# Editing a minibinder against a YCII-related domain

An arginine juts from a helix of the target, a bacterial YCII-related domain-containing protein. A second arginine sits one turn away, and hydrophobic side chains, strands and a loop fill out the site.

The target sequence: MLYVLHAYDFTDEQALDRRLAARPHHFEGARQLKANGHFVMGGALLSPEGTMIGSMMVVDFEHEQALRQWLDAEPYVTGQVWEKIDIKPFRQADI

The starting binder, 74 residues long: SLDPEIKKKVEDLVRRIKNGASELERLKKIYHIIEEARRLGQLDELFYFYRKLFEENGIPEDIQSELSDLAFDF

In silico complex, binder last:
Amino acid sequence: MLYVLHAYDFTDEQALDRRLAARPHHFEGARQLKANGHFVMGGALLSPEGTMIGSMMVVDFEHEQALRQWLDAEPYVTGQVWEKIDIKPFRQADI
Amino acid sequence: SLDPEIKKKVEDLVRRIKNGASELERLKKIYHIIEEARRLGQLDELFYFYRKLFEENGIPEDIQSELSDLAFDF
């Protein structure tokens, strides 16, 4: 089952510090997701001014429980980088 | 060509690295420099100027690569 995540960063003065501290673990986790066939695509969400305000990911998990087990261990969750995460089941267009 | 204010920030970054700036201070400055260059559509110009200036000042390659690493953050 595909899921689309929209994650939005905290905006306090230390938010970037937390992101930079967690970033190596976040990328290692993303590489593992890709190697295991769970990562479809991802990227930065930008403000109109070009500032990163969050992240988007499309992931493939068997069911929502498996996704939430992964998400609970996500370094940007445990490191308080992402404040709010919206998750939807997702169907990719074929074009 | 690269925006003059961004050039000044890259030059300031080199000076701070040579004066012993911490890894966190360095990464934060690179992050903000990337944001400005991307907003102006000048990321290619930034990569060229940054790399040239860092090589001219003898900055180690592993530190030079931080620009590309942070440009693809998500």

The binder's second helix lies against target Leu16, Asp17 and Leu20 and extends to the target loop around Thr51. Its fourth helix and tail meet target Arg19, Arg23 and Phe27. All structures and outcomes here are computed, so they are plausible estimates rather than measurements.

1. Would changing binder Leu24 to His and Leu70 to Trp be preferred over the starting design? No, the start is predicted to bind better. Leu24, in the second helix, rests on target Asp17 and Leu20, and Leu70, in the fourth, on target Arg23. The variant cannot be placed reliably, so contacts cannot say which edit hurts.

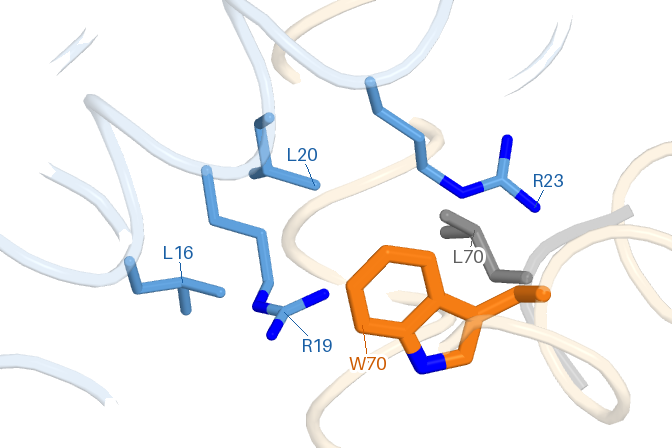
Binder Leu70 to Trp, with the old side chain gray, the new one orange, and target Leu16, Arg19, Leu20 and Arg23 blue. Dashes in these pictures mark polar contacts in a single prediction; the discussion ignores those that don't recur across predictions.

2. Following binder Leu27 to Phe and Lys28 to Tyr, how does the design compare with the current lead, still the start? It is predicted to bind far worse, with no dependable placement. Leu27 touches target Leu20, while Lys28 touches target Leu16 and pairs with Asp17. Two rings may crowd this face, and tyrosine cannot form that salt bridge.

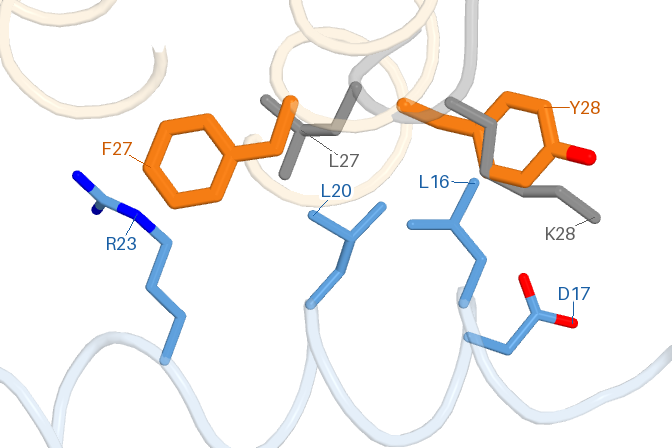
Binder Leu27 to Phe and Lys28 to Tyr, near target Leu16, Asp17 and Leu20.

3. What affinity change is expected from binder Tyr31 to Gln and Phe74 to Val? A large decrease. Tyr31 leans on target Leu16, and the terminal Phe74 nestles among target Phe27, Phe39, Gly43 and Met57. The variant's position is uncertain, but losing two rings plausibly leaves less surface to bury.

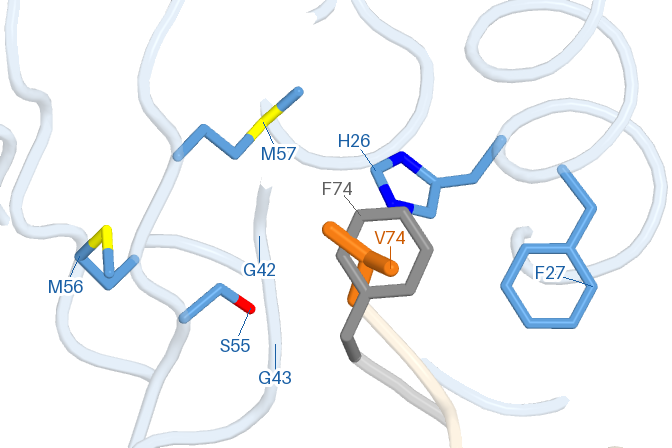
Binder Phe74 to Val, near target His26, Phe27, Gly43 and Met57.

4. Do binder Lys28 to Glu and Leu70 to Met represent an improvement? No, a predicted regression. Glutamate would offer target Asp17 a like charge in place of a salt bridge, and methionine brings a more flexible chain toward target Arg23. Without a trustworthy complex, either explanation is conjecture.

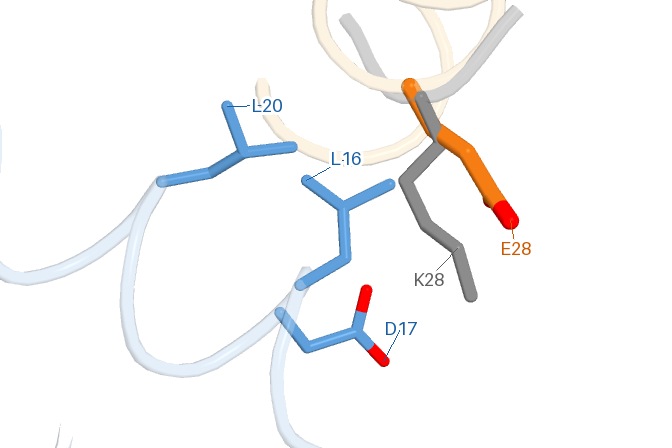
Binder Lys28 to Glu, near target Leu16, Asp17 and Leu20.

5. Do binder Leu24 to Val and Asp73 to Asn make a stronger binder or a weaker one? A much weaker one is predicted, and its placement is unresolved. Valine has less reach toward target Leu20, while asparagine removes the tail charge that pairs with target Arg19 and Arg23. Their effects cannot be separated.

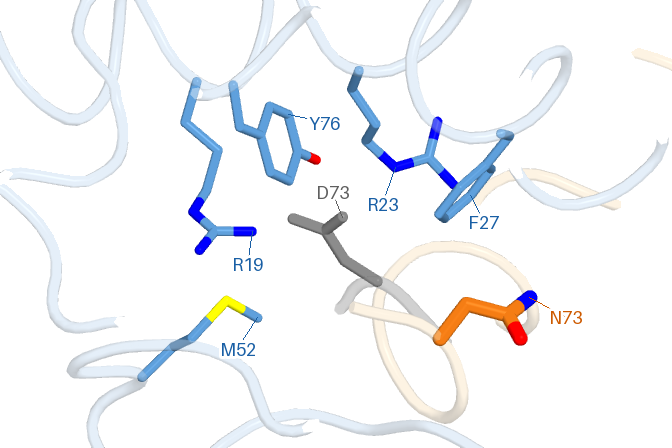
Binder Asp73 to Asn, near target Arg19, Arg23 and Met52.

6. Are binder Asp69 to Val and Asp73 to Glu likely to strengthen binding? No, they are expected to weaken it greatly. In the current lead, Asp69 in the fourth helix makes a backbone hydrogen bond to target Arg23. No reliable new contacts emerge, but keeping the negative charge at binder position 73 is evidently not sufficient here.

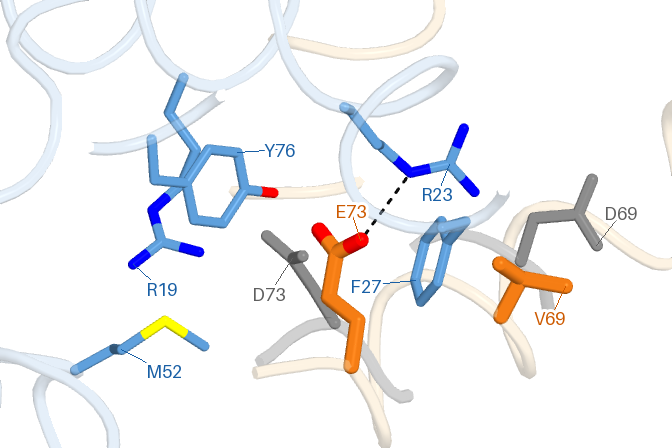
Binder Asp69 to Val and Asp73 to Glu, near target Arg19 and Arg23.

7. Would binder Asp73 to Phe with Phe74 to Thr be preferred? No, the current lead is predicted to bind far better. The edits remove the acid facing the target arginines and the ring beside target Phe27, and no convincing complex results. A ring one position earlier appears to be no substitute.

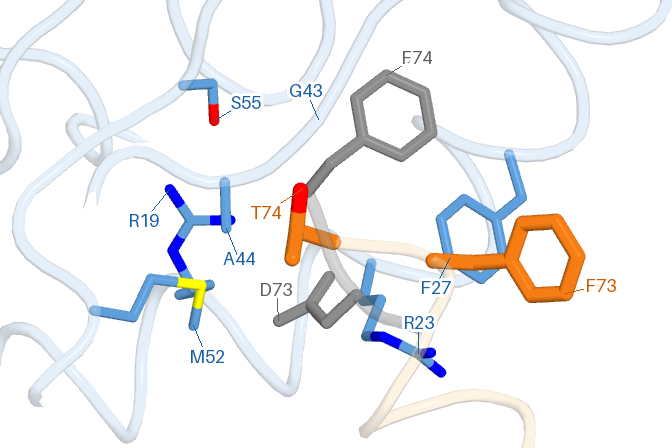
Binder Asp73 to Phe and Phe74 to Thr, near target Arg19, Arg23 and Phe27.

8. How does the binder fare after Leu24 to Val and Leu27 to Ile? Its modelled binding is worse. Both leucines touch target Leu20. Their replacements stay hydrophobic but branch next to the backbone, which may suit the helix less well, though the variant's contacts are too uncertain to help.

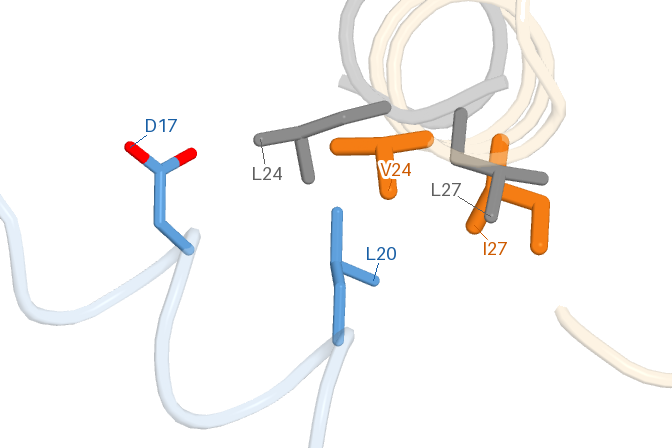
Binder Leu24 to Val and Leu27 to Ile, near target Asp17 and Leu20.

9. What happens to expected affinity with binder Glu35 to Ala and Leu70 to Ile? It rises greatly, and both edits enter the current lead. Where glutamate touches target Thr51, Ala35 touches Gly50 too, while Ile70 still meets target Arg23. Binder Tyr31 gains target Thr51 and Met52, hydrogen bonding to the latter's backbone, although binder Asp69 and Asp73 lose polar links to target Arg23. Alanine may let the second helix settle against the target loop, but neither edit is tested alone.

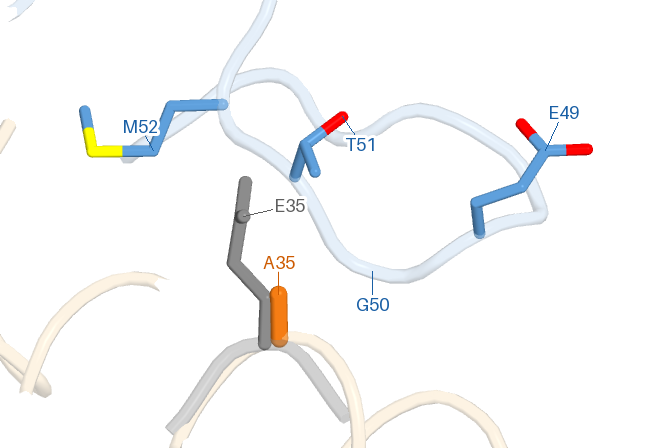
Binder Glu35 to Ala, near target Gly50, Thr51 and Met52.

10. Is binder Ala35 to Leu with Phe74 to Leu an improvement? No, a large predicted setback. Leu35 keeps target Gly50 and Thr51, though binder Arg38 loses its hydrogen bond to that loop. Leu74 holds nothing steadily, whereas phenylalanine touches target His26, Phe27, Phe39, Gly42, Gly43 and Met57. This pocket seems to need a broad ring.

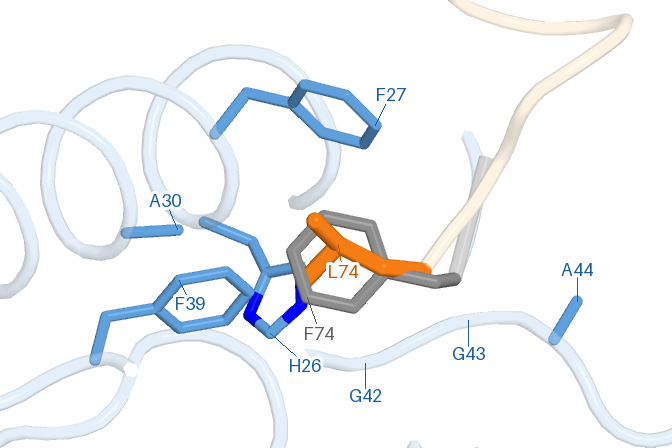
Binder Phe74 to Leu, near target His26, Phe27, Phe39 and Gly43.

11. Is the binder stronger or weaker with Leu24 to Glu and Asp69 to Ser? Much weaker, as modelled. Ser69 hydrogen bonds to target Arg23, which aspartate only grazes. Glu24, however, trades packing on target Asp17 and Leu20 for a negative charge close to Asp17, and repulsion probably outweighs the gain.

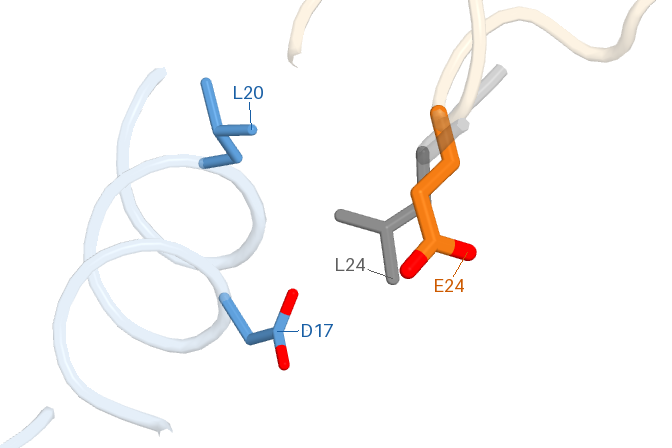
Binder Leu24 to Glu, near target Asp17 and Leu20.

12. Should binder Ser22 to Pro and His32 to Tyr strengthen binding? Yes, by prediction, and both are carried forward. Tyr32 rests against target Leu16, which histidine hardly reaches, so the larger ring may extend the second helix's hydrophobic contact. Binder position 22 has no lasting target contact before or after, though proline could stiffen its loop.

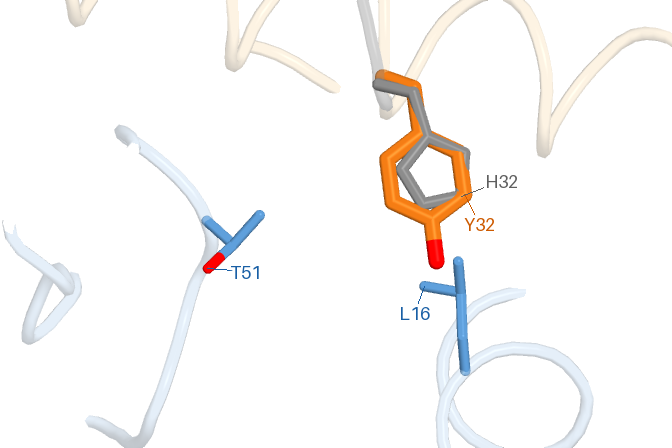
Binder His32 to Tyr, near target Leu16 and Thr51.

13. Would binder Leu27 to Ile with Phe72 to Ile engage the target better? No, the prediction strongly favors the current lead. Ile27 retains target Leu20, and Ile72 in the fourth helix sits against target Phe27, previously just brushed. Binder Arg38 loses its hold on target Gly50, but contacts at the edited positions do not explain the drop.

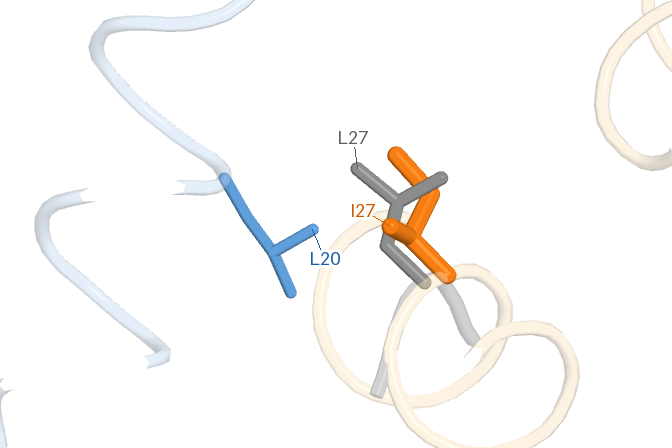
Binder Leu27 to Ile, near target Leu20.

14. Following binder Leu24 to Met and Tyr50 to His, how does binding compare? It is predicted to be better, and both edits join the current lead. Met24 touches target Asp17 and Leu20 as leucine does, perhaps fitting more flexibly. Binder position 50, in the third helix, has no steady target contact either way. Binder Tyr32 gains target Thr51 while binder Lys28 loses some packing, so the cause remains open.

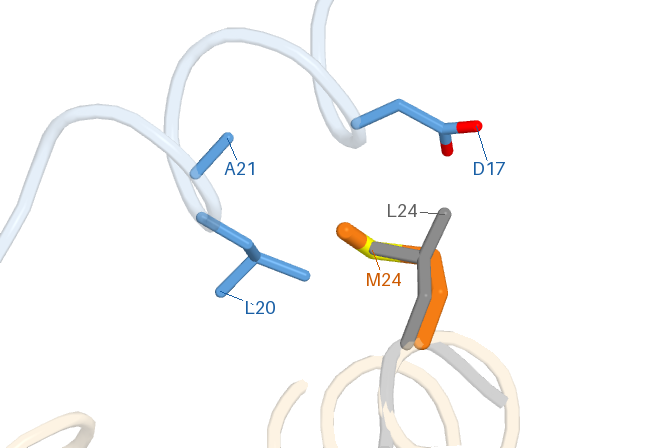
Binder Leu24 to Met, near target Asp17, Leu20 and Ala21.

15. What affinity change is expected for binder Met24 to Ile and Asp73 to Gly? A steep fall. Ile24 keeps the same partners. Asp73 pairs with target Arg19, lies against Arg23 and Met52, and hydrogen bonds to Tyr76, whereas glycine merely skims the surface. Losing that side chain may loosen the tail.

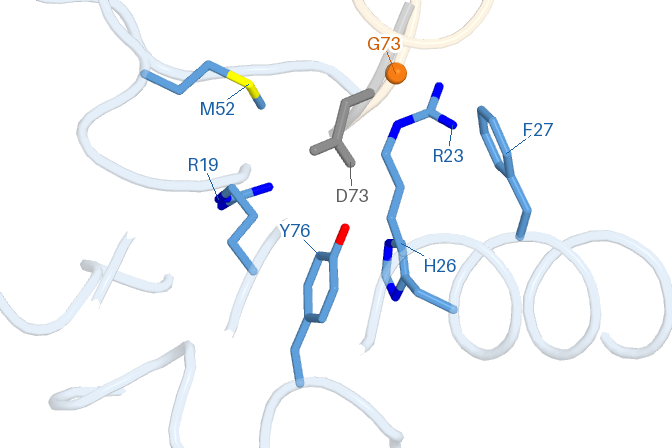
Binder Asp73 to Gly, near target Arg19, Arg23, Met52 and Tyr76.

16. Do binder Ala35 to Glu and Glu36 to Tyr improve matters? No, computed binding declines. Glu35 hydrogen bonds to target Thr51 but gives up Gly50, and Tyr36 loses a faint contact with target Glu49. Binder Tyr31 also loses its bond to target Met52, supporting the idea that glutamate at 35 holds the helix off the loop.

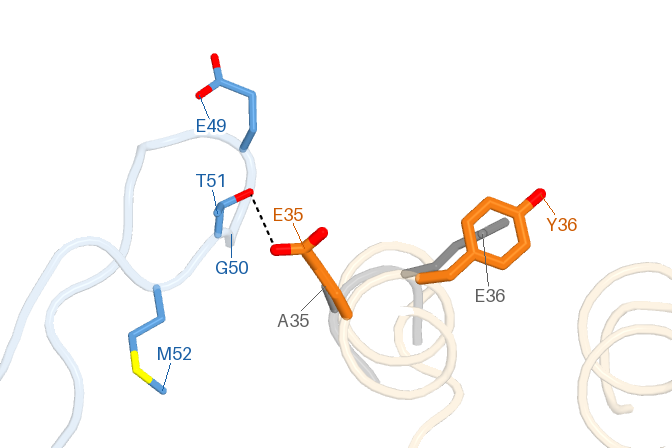
Binder Ala35 to Glu and Glu36 to Tyr, near target Glu49, Gly50 and Thr51.

17. Which describes the binder with Gln64 to Ala and Asp73 to Gly, stronger or weaker? Weaker, by prediction. Position 64, in the fourth helix, has no stable target contact in either form, and Gly73 again gives up aspartate's interactions. The milder loss than in trial 15 suggests that the accompanying edit matters too.

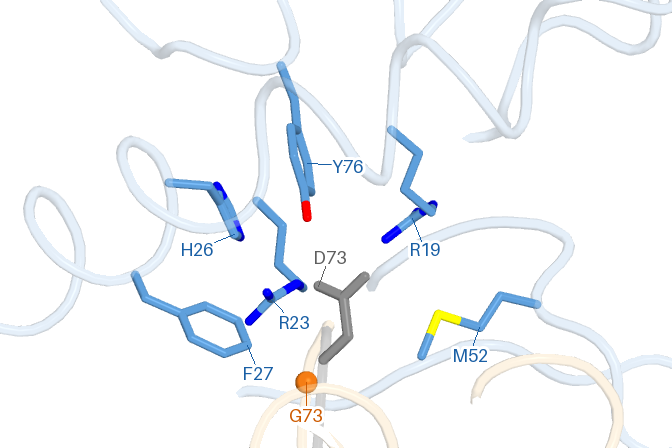
Binder Asp73 to Gly, near target Arg19, Phe27, Met52 and Tyr76.

18. Are binder Leu27 to Ile and Arg38 to Glu likely to tighten binding? No, a large weakening is predicted. Glu38, in the second helix, still touches target Leu46 and Gly50 but cannot donate arginine's hydrogen bond to the Gly50 backbone. Ile27 keeps target Leu20, yet every variant carrying it fares worse, so it may share the blame.

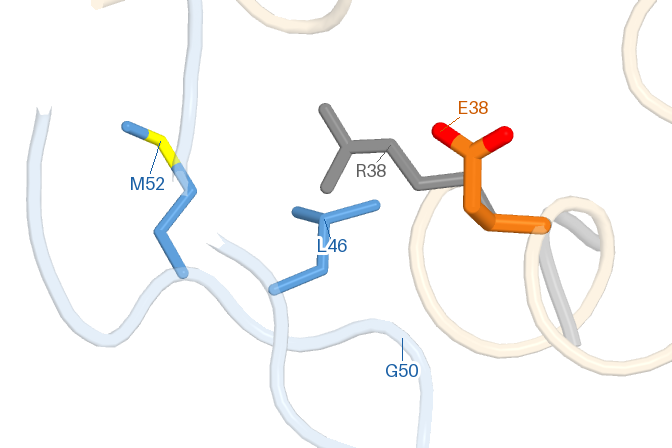
Binder Arg38 to Glu, near target Leu46, Gly50 and Met52.

19. Would binder Ala35 to Val with Asp73 to Met be preferred? No, predicted binding is about equal, and the current lead stays. Val35 keeps target Gly50 and Thr51. Met73 forfeits the salt bridge and hydrogen bond but lies along target Arg19, Leu20, Arg23, Phe27 and Met52, suggesting that packing can stand in for charge.

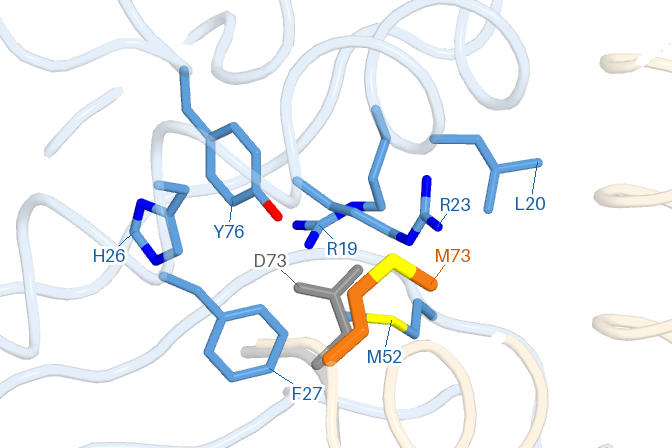
Binder Asp73 to Met, near target Arg19, Leu20, Arg23, Phe27 and Met52.

The best design is that of trial 14, predicted to bind far better than the start, with a confidently modelled interface. It carries Ser22 to Pro, Leu24 to Met, His32 to Tyr, Glu35 to Ala, Tyr50 to His and Leu70 to Ile.

Its sequence: SLDPEIKKKVEDLVRRIKNGAPEMERLKKIYYIIAEARRLGQLDELFYFHRKLFEENGIPEDIQSELSDIAFDF

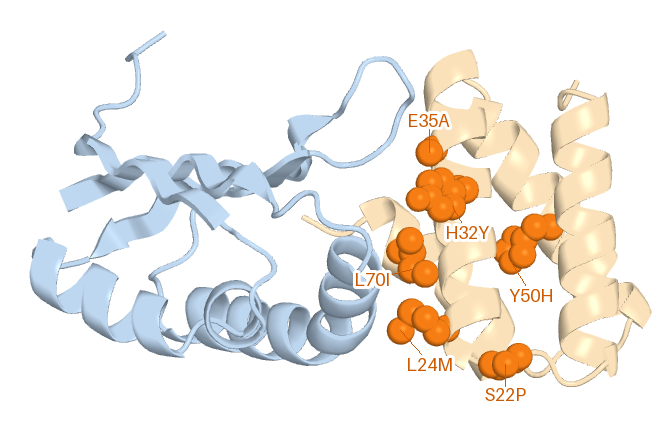
The final complex, with the target pale blue, the binder pale orange and side chains that differ from the start as orange spheres.

What, then, does this target want? Since the edits come in pairs, each preference is an inference. At the binder's tail, the predictions favor phenylalanine at 74, filling the pocket around target Phe27, and a side chain at 73 that engages target Arg19 and Arg23, as aspartate or methionine does. Nearby, they favor isoleucine at binder position 70.

Along the binder's second helix, they favor methionine or leucine at 24 and leucine at 27 against target Leu20, lysine at 28 opposite target Asp17, and tyrosines at 31 and 32 spanning target Leu16 and Thr51. A small nonpolar residue at 35 and arginine at 38 suit the target loop around Gly50.

They disfavor acids at binder positions 24, 28, 35 and 38, branching next to the backbone at 24 and 27, glycine at 73, and a smaller, nonaromatic side chain at 74.